User: The target is 4-hydroxy-tetrahydrodipicolinate reductase.

Target sequence: MNIALFGYGRMGKMIEQIAINRNHTIVAKIDADTKEIDFSNIDVAIDFSLPDAAFSNIEKCINNNTPIISGTTGWLNRYDEAVTLCKQKQGAFIYASNFSLGVNIFFELNSYLAKMMKSLEQYNVTMEEIHHTKKLDAPSGTAITLAEGVLEHSKHKGWQLNNADENHIPIVAKRIPEVPGTHTVSYNSKVDSIDITHTAHNREGFALGAVIAAEWIVGKTGVFSMKDVLELN

Starting minibinder: MNYQELSRDELREELKEEFIEQFTEEYGMDDEDIPELEAIFNSLFKVVPEEEIRENPEEFLQEVKDFASRYFFGDII

In silico complex, binder last:
Amino acid sequence: MNIALFGYGRMGKMIEQIAINRNHTIVAKIDADTKEIDFSNIDVAIDFSLPDAAFSNIEKCINNNTPIISGTTGWLNRYDEAVTLCKQKQGAFIYASNFSLGVNIFFELNSYLAKMMKSLEQYNVTMEEIHHTKKLDAPSGTAITLAEGVLEHSKHKGWQLNNADENHIPIVAKRIPEVPGTHTVSYNSKVDSIDITHTAHNREGFALGAVIAAEWIVGKTGVFSMKDVLELN
Amino acid sequence: MNYQELSRDELREELKEEFIEQFTEEYGMDDEDIPELEAIFNSLFKVVPEEEIRENPEEFLQEVKDFASRYFFGDII
Repeated sequence: MNIALFGYGRMGKMIEQIAINRNHTIVAKIDADTKEIDFSNIDVAIDFSLPDAAFSNIEKCINNNTPIISGTTGWLNRYDEAVTLCKQKQGAFIYASNFSLGVNIFFELNSYLAKMMKSLEQYNVTMEEIHHTKKLDAPSGTAITLAEGVLEHSKHKGWQLNNADENHIPIVAKRIPEVPGTHTVSYNSKVDSIDITHTAHNREGFALGAVIAAEWIVGKTGVFSMKDVLELN
Repeated sequence: MNYQELSRDELREELKEEFIEQFTEEYGMDDEDIPELEAIFNSLFKVVPEEEIRENPEEFLQEVKDFASRYFFGDII
């Protein structure tokens, strides 16, 4: 496929490498200085740009019948506008804050496990996340999303970092050099334990997921999600 | 702080310098990263209402730092 990249920073370069390895061609690299875009040779666009550019990039693609995948955050006050435009123009559009295939599957697995464990009072739930030492936020965004999935099916009132009272899910945050990220949700009893774990081995998971979503959306019409790409409905 | 008395251009440059200083100190960034840090700041400064920035500049700086952290490292989430 012929792919246009909106934004050519660290993510854009990683996407290019994965796309080439999957036998695609990058035909355009678009930034704020780009004056004109030839959409006639573009099969799909991938947007990892900046908050002030994202809506415009999406709008241009939809108006030119080009499917677009966007992972840019900070523009979502205009998300409903993009959806409305996409429907009006019979375009194709995906936004996701996380394109990692494994993470999206893990979120669904976590929610299903929490639902099944809801009535089993002998189990206590805990969470752990491990990231590199340069990550300042704790708990991670993924850990918060996992905790929210558990809370939908639990008597807990929320989550607390490291040390939690009986009404809150404990999330232990660890920082270890050169670890991309690992998340574990644990249900423990006197009899047995159930743990689910996702480990990111490198930073390519977002880029791979974005390219796979781009492959999937070609020839489609509508607004879709990573659940649609992964057939998790 | 005296952010309420600054022009929009002065506000942008003062907060940008503060962001770059805080972020590079916290994450040990190189001089080669400064152009991308400036682009991130400028982008968020455009989309966040100026009055909200003036009312709580520390919250705005934290929002910029959160985006930058995600941009450089947070694809690992």

Model: Every structure and binding effect here is a computed prediction rather than a measurement.

User: Up, down, or flat: how does S43E+D75M affect binding?

Model: Sharply down, by prediction. Binder S43, in helix 2, rests against target L50 and hydrogen bonds to target D52, while binder loop residue D75 only grazes target R203 and F206. The variant has no reliable pose, so its contacts are unknown. Glutamate might be repelled by D52, but either mutation could be responsible. The starting design remains the parent, the one further mutations build on.

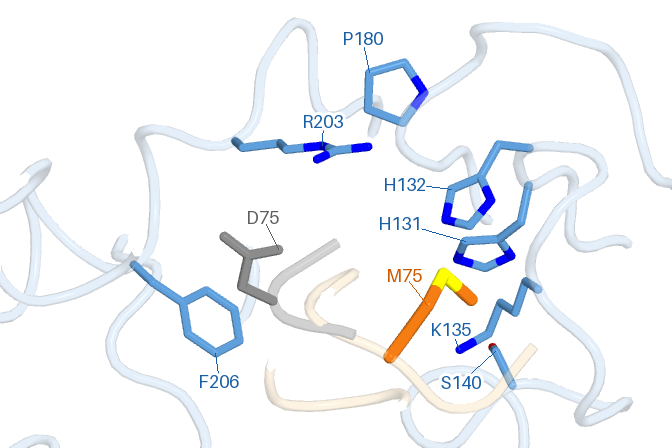
D75M overlaid on the parent's pose near target H132, K135, R203 and F206, with the old side chain gray, the new one orange and target residues blue. Here and below, any dashes link polar atoms that lie close in one sampled model; the description keeps to bonds found in a majority of the models.

User: Would V47P+Y71F outcompete the parent for the target?

Model: No, it is predicted to lose. Binder V47 sits against target P51 and D52, and binder Y71, in helix 4, brushes target G9, R10 and L50. The variant cannot be placed with confidence. Proline may disrupt helix 2, though its effect is not isolated. The parent stays.

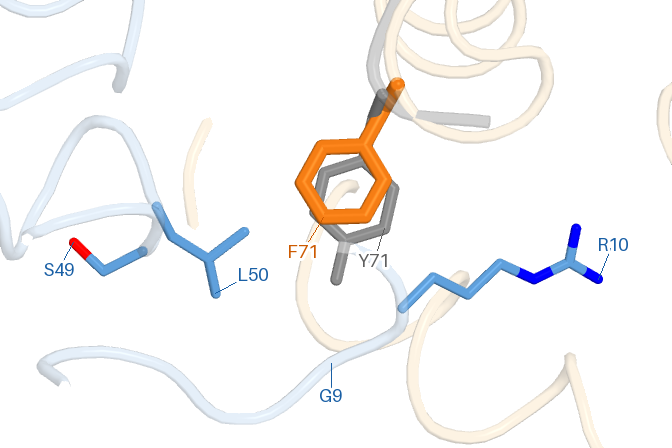
Y71F beside target G9, R10, S49 and L50.

User: How does E18L+Y71S compare with the parent?

Model: It is predicted to outperform it and becomes the new parent. Binder position 18, in helix 1, has no lasting target contact before or after. Binder S71 skims target R10 and M11, as marginal a contact as the tyrosine's. These contacts do not explain the gain.

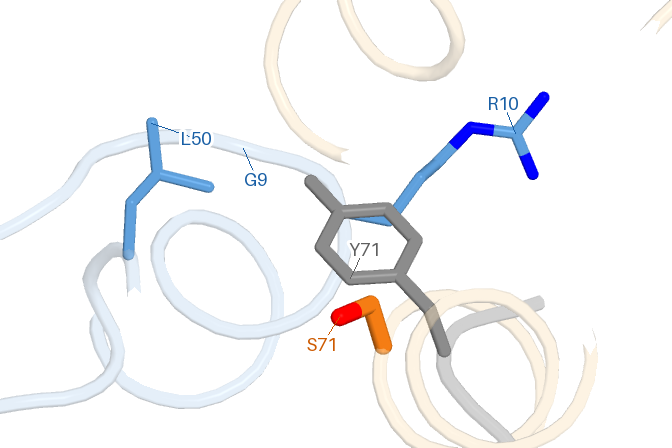
Y71S beside target G9, R10 and L50.

User: Does E26I hold on to the target more tightly?

Model: Seemingly not; its predicted grip stays similar. Binder E26, in helix 1, lies against target L136, and isoleucine reaches target K134 as well. Elsewhere, binder I77 gains packing against target K135, while binder F67 loses target T72. The changes may offset one another, and E26I is not kept.

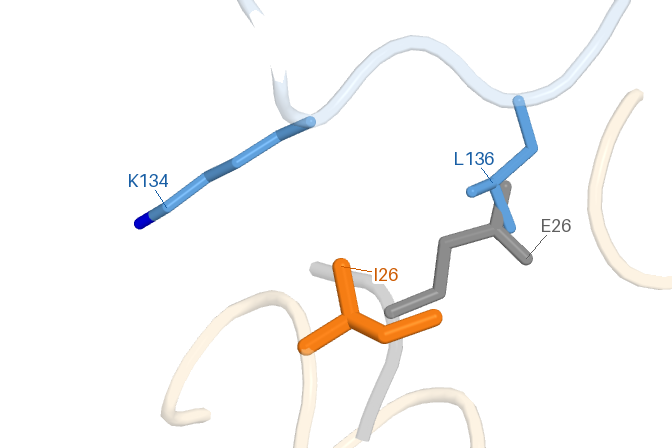
E26I with target K134 and L136.

User: Does F67L+F72Y send binding up, down, or leave it flat?

Model: Far down in the prediction, so the parent stays. Binder F67, in helix 4, spans target L50, P51, T72 and T73, whereas leucine reaches only P51. Binder position 72 leans on target R10 with either ring. The shrunken contact at 67 is the likelier cause, though the pair does not prove it.

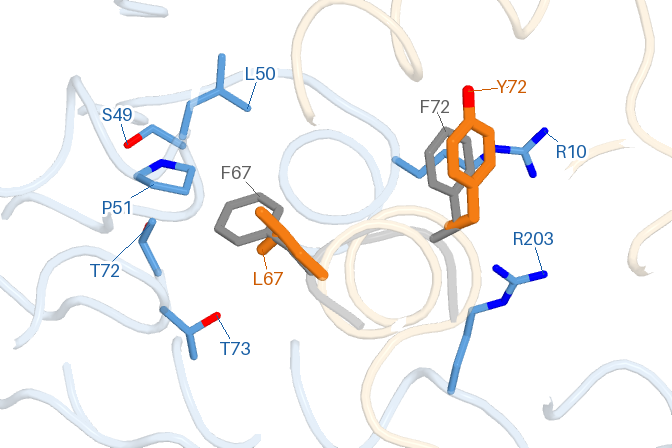
F67L+F72Y among target R10, L50, P51, T72 and T73.

User: Would K46A+I77L beat the parent to the target?

Model: No, it is expected to lose, and is dropped. Alanine removes the salt bridge from binder K46, in helix 2, to target D52. At the binder's tail, I77 makes a backbone hydrogen bond to target K135, whereas leucine only brushes target K135, S140, G141 and T142. Either loss could matter.

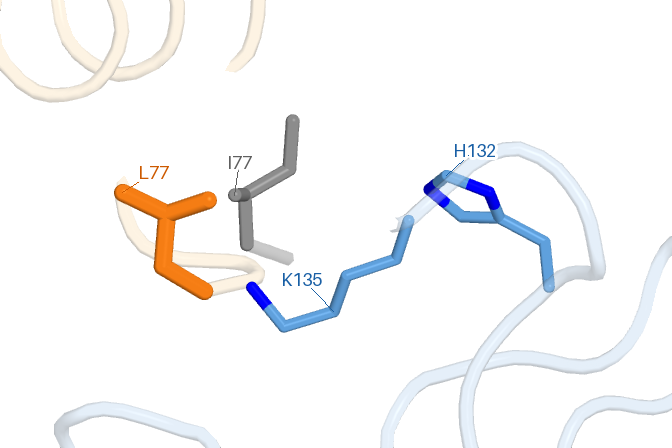
I77L near target H132 and K135.

User: Evaluate S43N+F73R against the parent.

Model: It underperforms in the prediction and is not kept. Binder N43 retains serine's contacts and adds target P51, but binder V47 loses P51, and binder R70 loses a hydrogen bond to the backbone of target G71. In helix 4, binder F73 hardly meets target R203, while arginine presses against it. Repulsion between those positive charges may contribute.

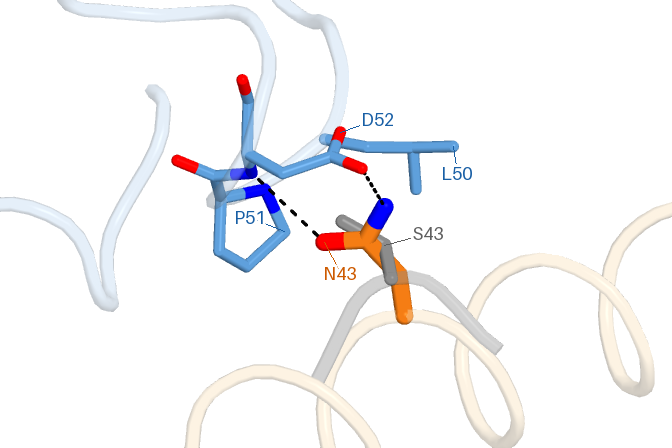
S43N with target L50, P51 and D52.

User: Does E36T+S43A grip the target more tightly?

Model: Seemingly not; its modelled grip loosens greatly. Binder E36, in helix 2, touches target G9 and hydrogen bonds to the backbone of target R10. Threonine may be too short for that, and alanine lacks the hydroxyl binder S43 offers target D52. With no dependable pose for the variant, both are inferences. The parent stays.

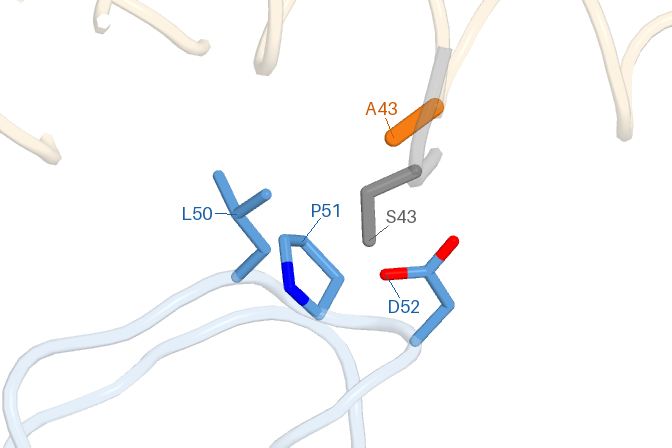
S43A with target L50, P51 and D52.

User: Up, down, or flat for V47F+D75E?

Model: Steeply down, as computed, so neither is kept. Binder F47 retains target P51 and D52 and extends to target G74 and W75, while binder K46 stops packing against D52. Binder D75 hydrogen bonds to target S100 and lies against target F206 in this parent; glutamate engages target H132 instead. The ring may be too bulky, or the redirected loop less suitable.

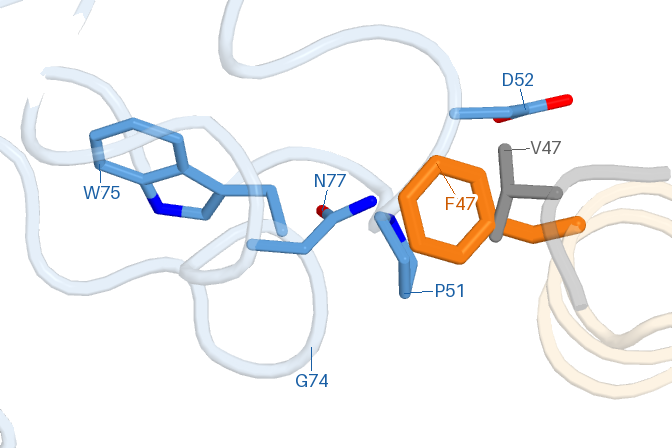
V47F among target P51, D52, G74 and W75.

User: Would V47A+S71V outcompete the parent?

Model: No, it is predicted to lose heavily. Binder A47 gives up target P51 and D52 and merely grazes target G74, while binder position 71 remains marginal at target R10. Binder F67 also loses target L50, and binder R70 loses hydrogen bonds to the backbones of target G71 and S97. Valine at 47 may help seat this patch, although S71V could share the blame. The parent stays.

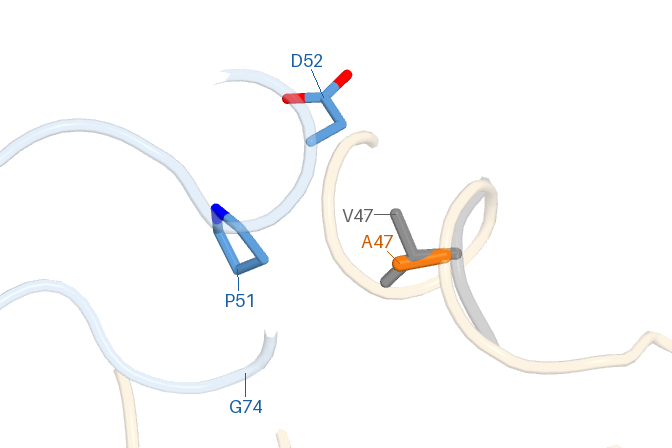
V47A with target P51, D52 and G74.

User: How does G74F+I76Y measure up to the parent?

Model: It is expected to outperform it, and both mutations carry forward. In the binder's terminal loop, G74 scarcely reaches target M11 and F206, whereas phenylalanine nestles against target R10, M11, M14 and R203. Binder position 76 moves from target N202 and R203 to M11 and F206.

The pose shifts, adding a salt bridge from binder E36 to target R10 and hydrogen bonds from binder F73's backbone to target R203 and binder D75 to target H132. Aromatic rings plausibly suit this nonpolar patch, but neither earns the credit alone.

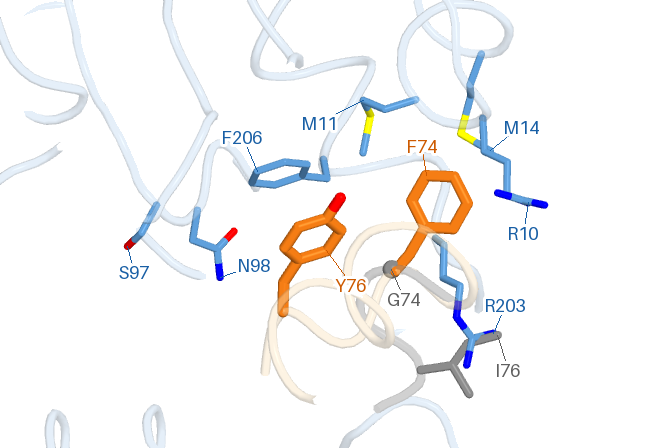
G74F+I76Y, with the earlier binder laid onto the new pose, among target R10, M11, M14, R203 and F206.

User: Does I77D hold the target more tightly?

Model: Seemingly yes; its predicted grip tightens, making it the new parent. Binder I77 bonds through its backbone to target H131 and K135 and rests on target T142 and H183. Aspartate hydrogen bonds to target N98, H131 and T142 while fitting against H131, T142, H183 and F206. This largely polar pocket appears to reward a side chain that accepts hydrogen bonds.

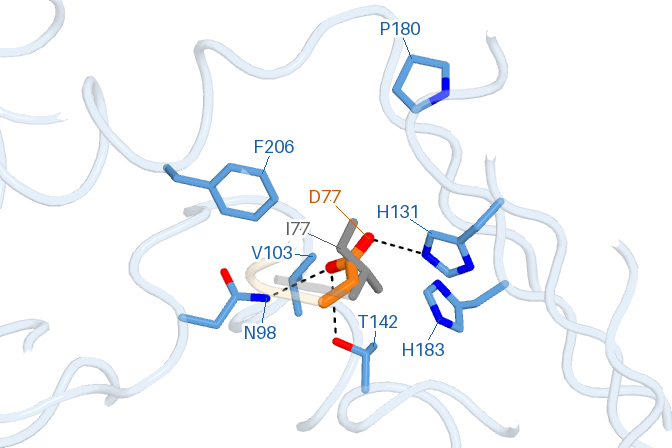
I77D among target N98, H131, T142, H183 and F206.

User: Is binding up, down, or flat with Y27Q?

Model: Far down, according to the prediction. Binder Y27, in helix 1, lies across target K134 and L136 and hydrogen bonds to K134's backbone. Glutamine makes only a bond from its own backbone to K134. The salt bridge from binder E36 to target R10 also disappears, as does binder S43's packing against target D52. The ring may help steady the wider interface. The parent stays.

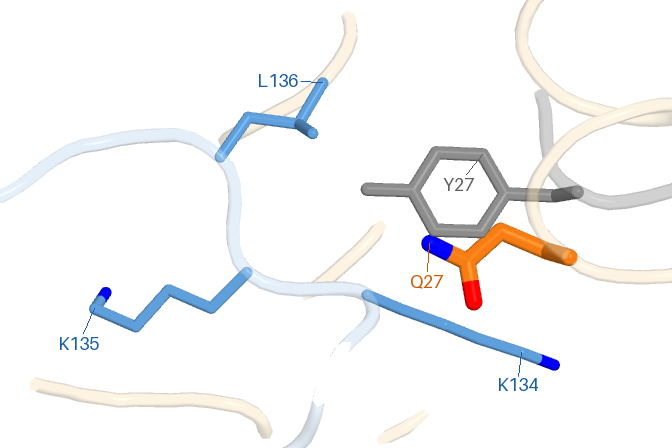
Y27Q with target K134, K135 and L136.

User: Would D66I win the target from the parent?

Model: Plausibly not; they are predicted to be evenly matched. Binder D66, in helix 4, sits near the likewise negative target D137. Isoleucine removes that pairing but only skims target L136 and D137. Binder D75 gains packing with target K135, while binder F67 and R70 lose theirs with target T72 and T73, respectively. Any relief may be cancelled out, and D66 stays.

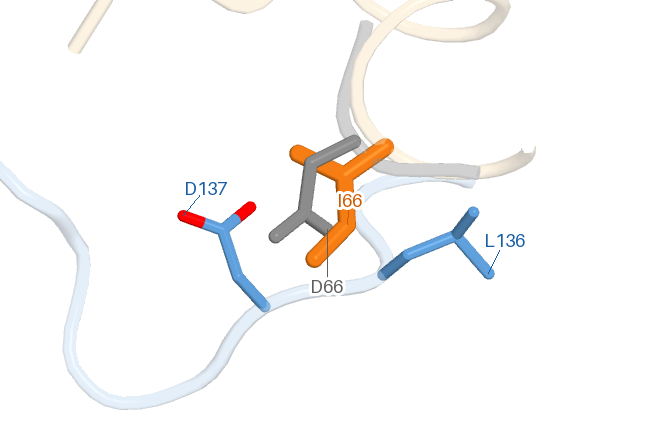
D66I near target L136 and D137.

User: Evaluate F67L+S71P relative to the parent.

Model: It is predicted to underperform by a wide margin and is dropped. Binder L67 keeps target P51 and T73 but loses L50 and T72. Binder P71 grazes target R10 as serine does, yet may distort helix 4. The pose shifts, and binder Y27 lets go of target K134 and L136. Either mutation could drive this.

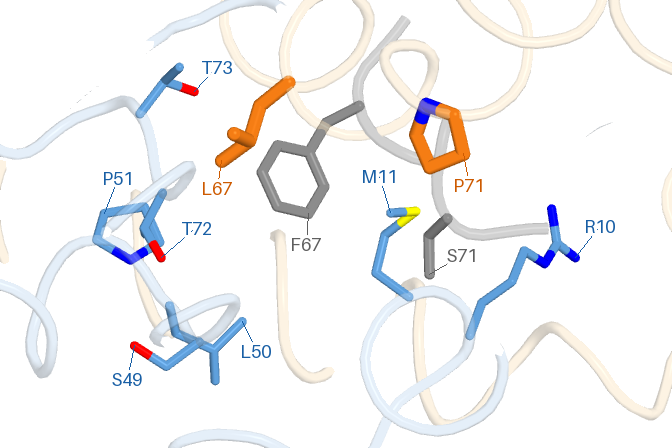
F67L+S71P among target R10, L50, P51, T72 and T73.

User: Does Y27Q+S71I cling more tightly to the target?

Model: Seemingly not; its computed grip is similar, so the parent stays. Binder Q27 lacks tyrosine's contact with target L136, but here it packs against target K134 and bonds to its backbone. Binder I71 only brushes target R10. Binder R70 trades its hydrogen bond to target T73 for bonds to the backbones of target G71 and S97. Given the result for Y27Q alone, S71I appears to compensate, though its own contacts do not show how.

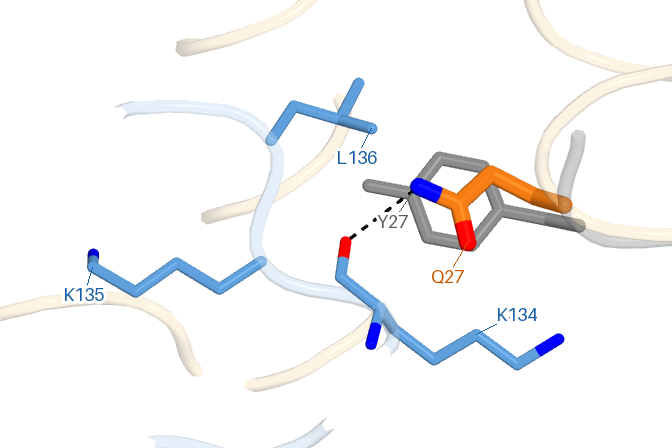
Y27Q beside target K134, K135 and L136.

User: Up, down, or flat: what does K46V do to binding?

Model: Flat, by prediction, and it is not kept. Valine hardly reaches target D52, so binder K46's salt bridge goes, as does the one from binder D33 to target R10. New backbone hydrogen bonds from binder Y27 to target K134 and binder S71 to target R10 may compensate. The K46 bridge looks dispensable in this parent.

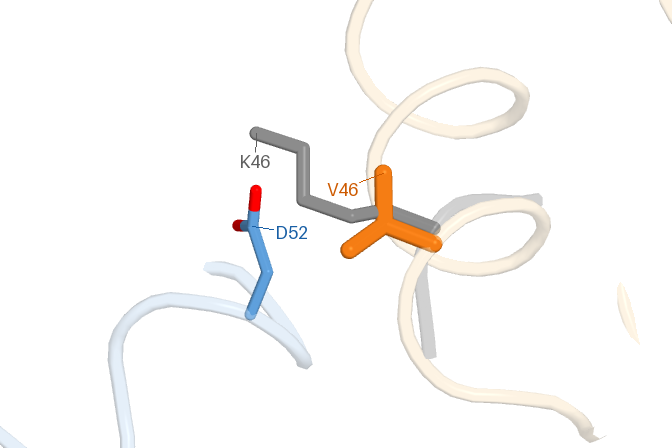
K46V beside target D52.

User: Which design is best overall, and what does this target want from a binder?

Model: The best carries E18L+Y71S+G74F+I76Y+I77D. It is predicted to bind far better than the start, with a confidently modelled interface.

Its sequence: MNYQELSRDELREELKELFIEQFTEEYGMDDEDIPELEAIFNSLFKVVPEEEIRENPEEFLQEVKDFASRSFFFDYD

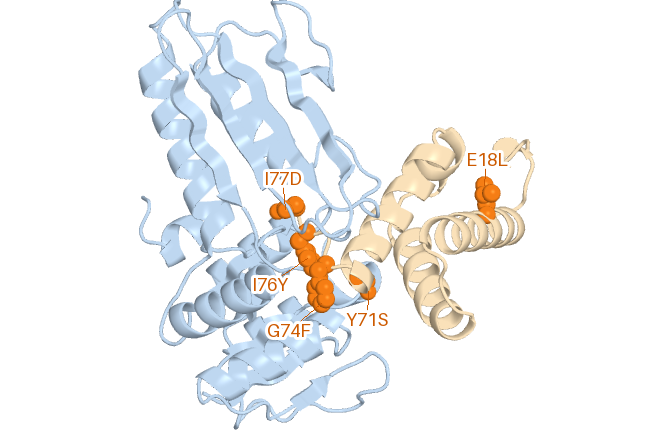
The whole final complex, with the target pale blue, the binder pale orange and side chains that differ from the start as orange spheres.

The predictions favor a binder tail with aromatic F74 and Y76, tested only together, on the target patch around M11, M14 and F206, followed by D77 hydrogen bonding to target N98, H131 and T142.

Around target L50, P51 and D52, they favor keeping the binder's small hydroxyl at S43, medium nonpolar V47 and broad aromatic F67. Every variant altering these fares worse, though each carries a second mutation. Binder Y27 is favored against target K134 and L136, and acidic binder D33 and E36 pair with target R10.

Binder positions 26, 46 and 66 each tolerate a branched nonpolar residue without predicted gain. The paired variants argue for avoiding proline in the contacting helices, a much smaller or larger residue at binder position 47, leucine at 67, and positive charge beside target R203.